Mutating an antibody against a YacL family protein

The target is a YacL family protein from Oceanospirillaceae, or possibly one domain of it: MDHEFWFEGRKPIASVGDDLAAFGIWLTDEIGDDLKHLRALITTTELLMEGGLRDYRWQGKSMLLQLTRQEADVSAHTLYQDEDLHLEDESLSIQDFDQQAACGIEDFHELLLAWKDFIAS

The starting binder is an antibody Fv: VH: QVQLVQSGPEVKKPGASVKVSCKASGYTSTDSYISWVRQAPGQGLEWLGWILLSNGKTNYAQKFQGRVTMTTDTSTSTASMELRSLRSDDTAVYYCARQVVRFPEDSYFEYVFALTPWGQGTLVTVSS VL: DIQMTQSPVSLSASVGDRVTITCRASQSISSALNWYQQKPGRAPKLLIYYASKLQTGGPSRFSGRGSETEFSLTISSLQPEDFATYYCQQSYSYPFTFGQGTKLEIK

Predicted structure:
Amino acid sequence: MDHEFWFEGRKPIASVGDDLAAFGIWLTDEIGDDLKHLRALITTTELLMEGGLRDYRWQGKSMLLQLTRQEADVSAHTLYQDEDLHLEDESLSIQDFDQQAACGIEDFHELLLAWKDFIAS
Amino acid sequence: QVQLVQSGPEVKKPGASVKVSCKASGYTSTDSYISWVRQAPGQGLEWLGWILLSNGKTNYAQKFQGRVTMTTDTSTSTASMELRSLRSDDTAVYYCARQVVRFPEDSYFEYVFALTPWGQGTLVTVSS
Amino acid sequence: DIQMTQSPVSLSASVGDRVTITCRASQSISSALNWYQQKPGRAPKLLIYYASKLQTGGPSRFSGRGSETEFSLTISSLQPEDFATYYCQQSYSYPFTFGQGTKLEIK
Repeated sequence: MDHEFWFEGRKPIASVGDDLAAFGIWLTDEIGDDLKHLRALITTTELLMEGGLRDYRWQGKSMLLQLTRQEADVSAHTLYQDEDLHLEDESLSIQDFDQQAACGIEDFHELLLAWKDFIAS
Repeated sequence: QVQLVQSGPEVKKPGASVKVSCKASGYTSTDSYISWVRQAPGQGLEWLGWILLSNGKTNYAQKFQGRVTMTTDTSTSTASMELRSLRSDDTAVYYCARQVVRFPEDSYFEYVFALTPWGQGTLVTVSS
Repeated sequence: DIQMTQSPVSLSASVGDRVTITCRASQSISSALNWYQQKPGRAPKLLIYYASKLQTGGPSRFSGRGSETEFSLTISSLQPEDFATYYCQQSYSYPFTFGQGTKLEIK
């Protein structure tokens, strides 16, 4: 899983290659430098890989994380009902918010560990 | 409701082995830890380890490493614990308990393991 | 191993009393502490998890508090069915360890 990490000022930025770009956006915007949260997700991912948990779901501000014992999926979630009160008057299609990526659970685990090493350094 | 039913009491001599079984009912067996805990007469509780029903992975307390073996039969939703080289101080009630993951209502990320429910217990008596 | 020390070891109380049992960990365990009730001849039963969360179906007269190293279980108005032994248990790290128990008896 190819990735690049850097800082823009004090903000850590992730880019993950090709059709996995949504994971880079998710790391940057939903996790950032929150080490408490990141460590808890690593532990939950390990619990899934061990077989002690069947699945796990976390709805962030703009993206949904779904984990099974085999796979990680991240997608922009539809904020249609919650966001209509606050959206500007431009038409938005479901496709414009439907950024999505999936990878094996082991690759996701490695990505989280790499991010932890980067932001803790 | 999940229920755990254990095998009956055992009387053993020092040096022997004992195998205690624990059958789970009322849930799918593929996503649960089963922990084993013992209680000597008039004493507190001591954790021995766990087994995952789904894949047979185990984690033993170091005190019992080398003497304990835990196994599972997923077709019958049954976990078993065998304790070898028995000594008189192994006399105890042996419990199986489901080890569950609990997320507090106001946290998506923090969890605790808890033991619920427990089997009825199996008395193992070791005497000459 | 994390040692769990309960106090008192035994106490006598009357129906209607307020009772508090304490549990101290030998190192910080955050809030990863559970309480179990055990009646004579029966298996333990989960009562409180995560230091303060009442297990579903548990009586509201039971409450837990604490974090880090010091924890307590309180029964606000003791009922006849509450006479039992109570155990704290840390689930912060393996091996899971229990307090030695507190036996609550009728006065």

Residues are numbered sequentially along each chain, not by an antibody scheme. All structures and outcomes here are computed predictions, not measurements.

The site on the target combines helical residues, including K36, H37, T43, L47 and E50, with a loop from G51 to R54 and the strand residues Y56 and W58. The starting antibody meets it through the heavy chain. Heavy-chain Y33 in CDR-H1 and W50, L52 and N55 in CDR-H2 gather around target E50, while CDR-H3 covers target H37, T43, L47, Y56 and W58. Each trial makes one mutation in the incumbent, the best design so far, and is judged against it.

Trial 1 makes heavy-chain F103W in CDR-H3, and the variant is predicted to bind more tightly than the incumbent. Both side chains rest against target Y56, so the larger tryptophan ring may simply cover that aromatic partner better. The gain comes although heavy-chain D31 loses its salt bridge to target R54 and heavy-chain V101 leaves target L47. F103W is carried forward.

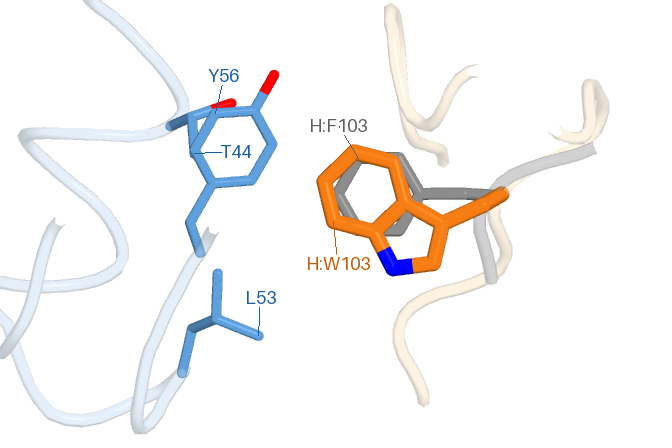
Heavy-chain F103W is shown near target T44, L53 and Y56, with the old side chain gray, the new one orange and target residues blue. The close-ups each come from a single predicted structure, whose polar contacts are dashed; only those that persist from model to model count as bonds in the text.

Trial 2 makes heavy-chain Y111L in CDR-H3, and the modelled interaction loses strength. Tyrosine lies against target T43 and L47, whereas leucine touches T43 and T44. Contacts appear elsewhere, from heavy-chain L52, V101 and E110 to target G52, L47 and K36 respectively, without making up the difference. A broad ring may suit this helix face better than a short, branched side chain. The incumbent stays.

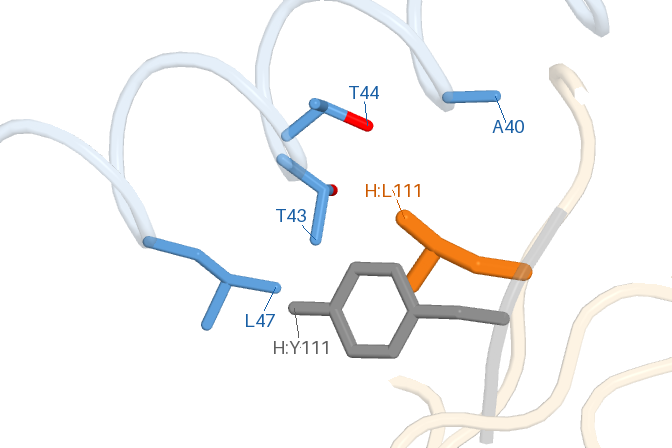
Heavy-chain Y111L is shown beside target A40, T43, T44 and L47.

Trial 3 makes heavy-chain L52W in CDR-H2, which is predicted to strongly disfavor binding. Leucine sits against target E50 and G51, where the helix gives way to the loop. The variant cannot be placed reliably on the target, so its contacts are unknown, but tryptophan is plausibly too bulky for this corner. The mutation is dropped.

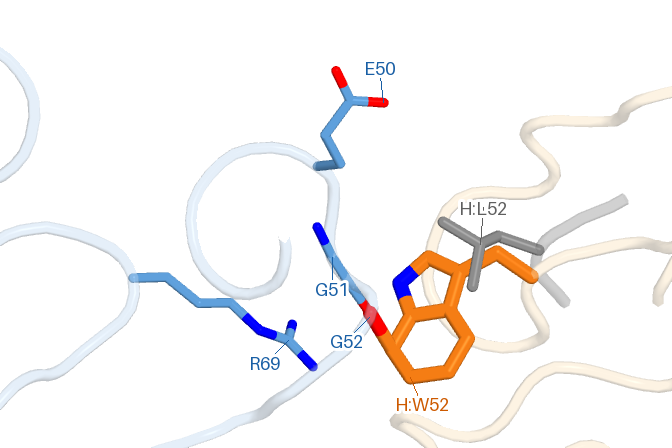
Heavy-chain L52W is shown with target E50, G51, G52 and R69.

Trial 4 makes heavy-chain F113I in CDR-H3, and the complex is expected to hold together much less tightly. Phenylalanine makes a nonpolar contact with target L47, and with isoleucine no dependable arrangement of the complex emerges. Since isoleucine is also nonpolar, the ring's reach or flat shape probably matters. The incumbent is unchanged.

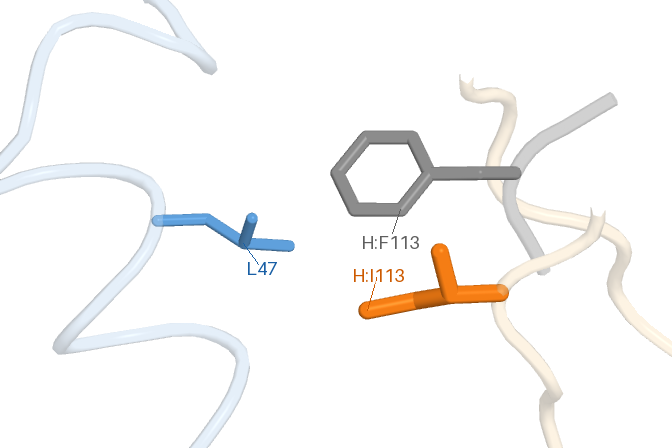
Heavy-chain F113I is shown next to target L47.

Trial 5 makes heavy-chain F113E, and the computed interaction weakens sharply. The binding geometry is again uncertain. Glutamate would put a charge where phenylalanine meets target L47, and a leucine offers nothing to repay the cost of removing water from that charge. Phenylalanine stays.

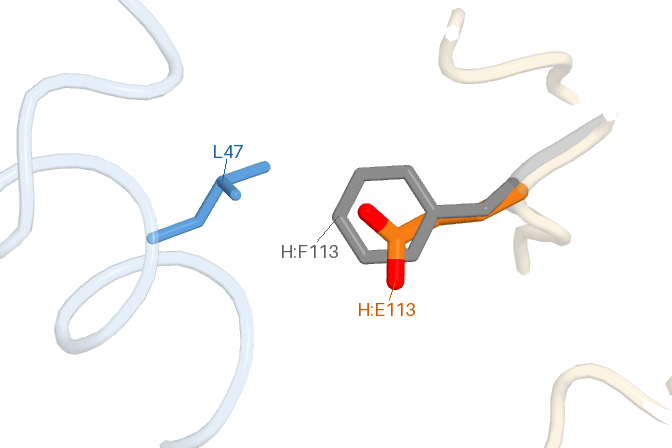
Heavy-chain F113E is shown near target L47, with the variant laid onto the earlier design's pose.

Trial 6 makes heavy-chain K57H in CDR-H2, which heavily disfavors predicted binding. In the incumbent, lysine lies against target E50, while the variant has no trustworthy placement. Histidine is shorter and mostly uncharged, so it may lack both the reach and the positive charge that suit an acidic neighbor. The mutation is discarded.

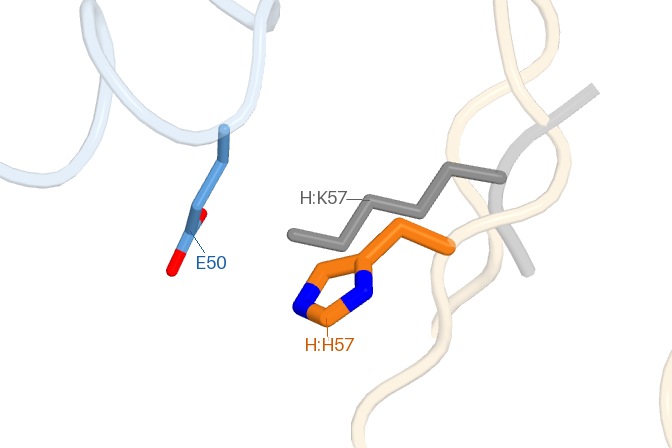
Heavy-chain K57H is shown beside target E50.

Trial 7 makes heavy-chain Y33F in CDR-H1, and the variant is predicted to bind far less tightly. Tyrosine touches target L47, E50 and G52 and forms a hydrogen bond to E50. Where the variant sits is unclear, but the mutation removes only a hydroxyl group, which points to that hydrogen bond as the likely loss. Tyrosine is retained.

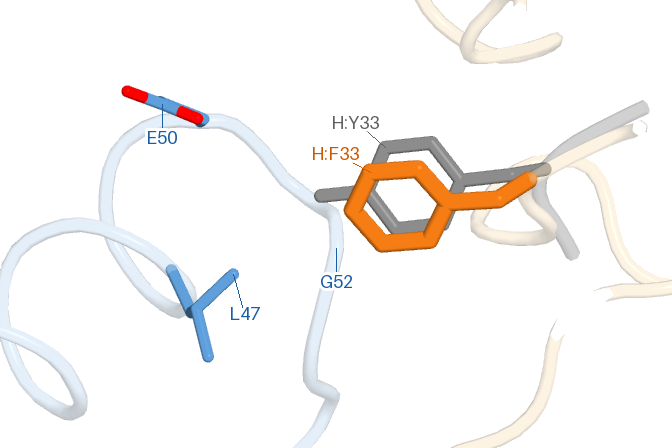
Heavy-chain Y33F is shown with target L47, E50 and G52.

Trial 8 makes heavy-chain L52I, and the modelled interaction gains strength. Isoleucine keeps leucine's contacts with target E50 and G51 and extends to G52. Elsewhere, heavy-chain E110 forms a salt bridge with target K36 and heavy-chain W103 reaches target T44, while heavy-chain Y33 leaves target L47. Moving the branch without adding bulk may improve the fit against the glycines, though the more distant changes could also contribute. L52I joins F103W in the incumbent.

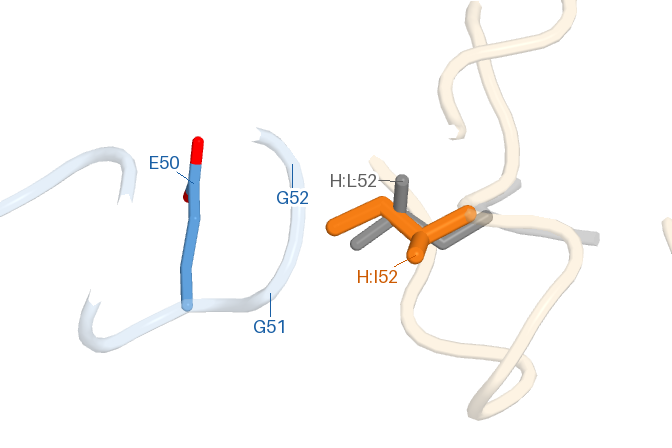
Heavy-chain L52I is shown beside target E50, G51 and G52.

Trial 9 makes heavy-chain Y33Q, which is expected to strongly disfavor binding. The incumbent's tyrosine touches target E50 and G52 and still hydrogen-bonds to E50. The variant's structure is too uncertain to read contacts from. Glutamine can also donate a hydrogen bond, so the result suggests that the donor needs the length and rigidity of a ring behind it. The incumbent stands.

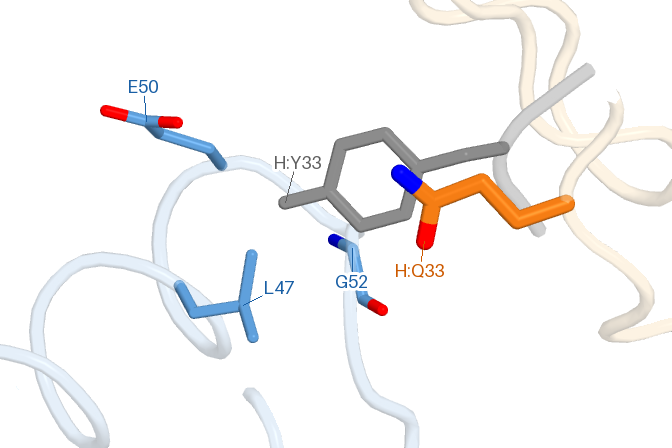
Heavy-chain Y33Q is shown near target L47, E50 and G52.

Trial 10 makes heavy-chain F109V in CDR-H3, and the predicted complex is tighter than the incumbent's. Phenylalanine spans target H37, Y56 and W58, whereas valine touches only H37. Heavy-chain W103 also loses its contact with target T44. These losses do not explain the gain, although a smaller side chain might let the antibody loop settle more comfortably. F109V is carried forward with F103W and L52I.

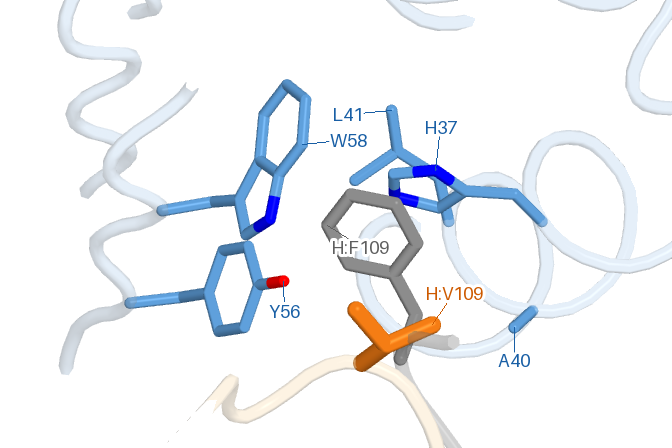
Heavy-chain F109V is shown with target H37, A40, L41, Y56 and W58.

Trial 11 makes heavy-chain Y111L in the updated incumbent, and the computed interaction loses strength. This time leucine keeps both of tyrosine's partners, target T43 and L47, and adds T44, while heavy-chain E110 settles against target K36. Losing target L47 therefore cannot account for both results with this mutation. Something in the tyrosine itself, perhaps its flat face, seems to suit the helix, and it stays.

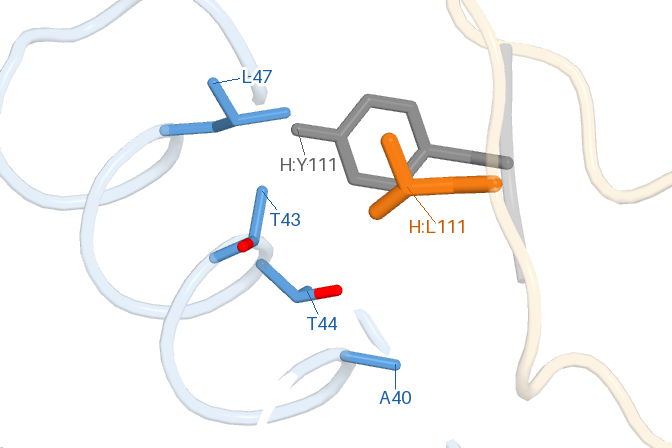
Heavy-chain Y111L is shown near target A40, T43, T44 and L47.

Trial 12 makes heavy-chain Y33F in the updated incumbent, and it greatly disfavors modelled binding. Here the new contacts can be read: phenylalanine touches target L47 and G52, but has neither tyrosine's hydrogen bond nor its contact with target E50. Heavy-chain W50 and I52 also let go of that glutamate, and heavy-chain D31 loses a salt bridge to target R69. The hydroxyl thus appears to hold the surrounding cluster in place. The mutation is dropped.

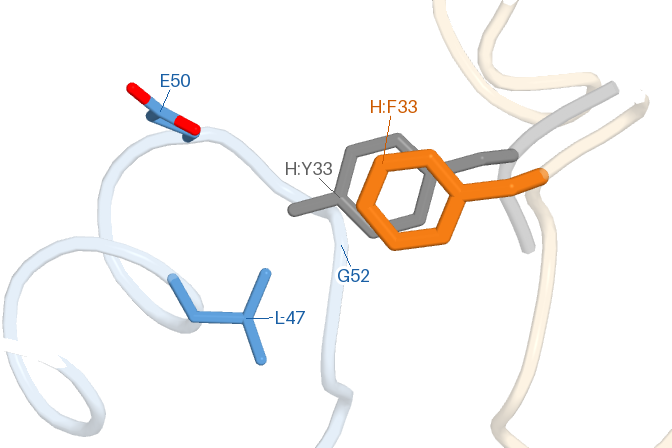
Heavy-chain Y33F is shown beside target L47, E50 and G52.

Trial 13 makes light-chain S91G in CDR-L3, and the variant is predicted to bind much less tightly. Neither residue touches the target consistently, yet the heavy-chain contacts shift. Heavy-chain Y108 loses its backbone hydrogen bond to target Y56. Heavy-chain Y111 trades target L47 for a contact with A40 and a hydrogen bond to T43, and heavy-chain Y33 picks up target L47. Serine may support the neighboring CDR-H3 loop in a way that flexible glycine cannot. The incumbent is kept.

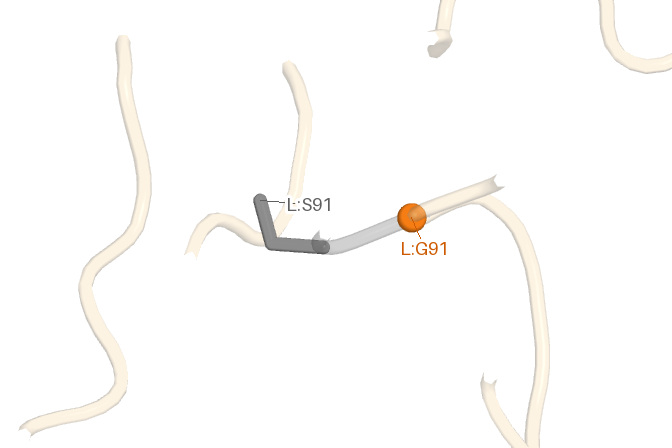
Light-chain S91G is shown with no target residue close enough to be drawn.

Trial 14 makes heavy-chain Y33I, and the expected interaction is far weaker. The variant has no well-defined position on the target. Isoleucine lacks both the ring that lies against target E50 and G52 and the hydroxyl available to E50, which probably explains the result. Tyrosine remains.

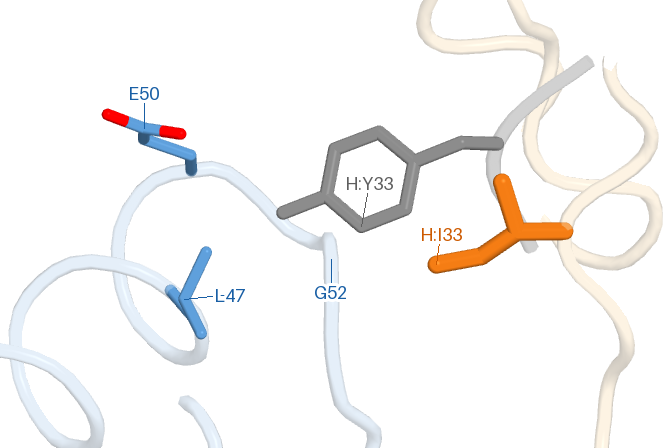
Heavy-chain Y33I is shown with target L47, E50 and G52.

The best design overall carries heavy-chain L52I, F103W and F109V. Its predicted binding is far better than that of the start, and its interface is modelled with moderate confidence.

Its sequence is: VH: QVQLVQSGPEVKKPGASVKVSCKASGYTSTDSYISWVRQAPGQGLEWLGWIILSNGKTNYAQKFQGRVTMTTDTSTSTASMELRSLRSDDTAVYYCARQVVRWPEDSYVEYVFALTPWGQGTLVTVSS VL: DIQMTQSPVSLSASVGDRVTITCRASQSISSALNWYQQKPGRAPKLLIYYASKLQTGGPSRFSGRGSETEFSLTISSLQPEDFATYYCQQSYSYPFTFGQGTKLEIK

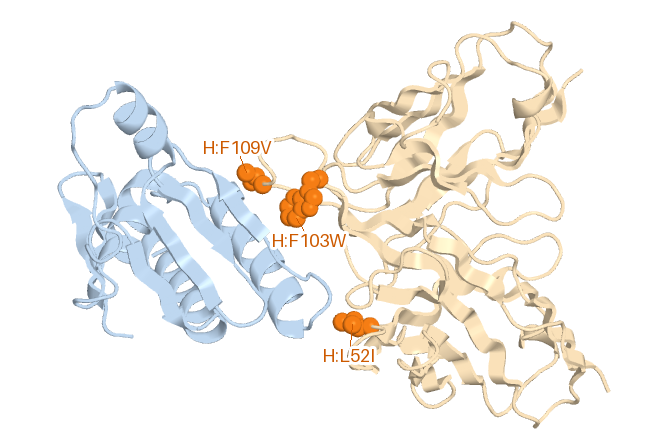
The whole final complex is shown with the target pale blue, the binder pale orange and the side chains that differ from the start as orange spheres.

The predictions favor a binder that surrounds target E50. Heavy-chain position 33 calls for tyrosine, apparently for its ring and hydroxyl together, and position 57 prefers lysine to histidine. Heavy-chain position 52 does best with a compact, branched isoleucine against the adjoining target loop. Heavy-chain W50 and N55 complete this cluster, though neither is tested.

Along the target helix, the predictions favor aromatic side chains: heavy-chain Y111 against target T43 and L47, and heavy-chain F113 against target L47. They also favor tryptophan at heavy-chain 103 against target Y56, and a smaller valine at heavy-chain 109 beside target H37. They argue against replacing heavy-chain Y33, crowding heavy-chain 52, removing the rings at heavy-chain 111 or 113, placing a negative charge beside target L47, and putting glycine at light-chain 91, which appears to shape the interface from behind.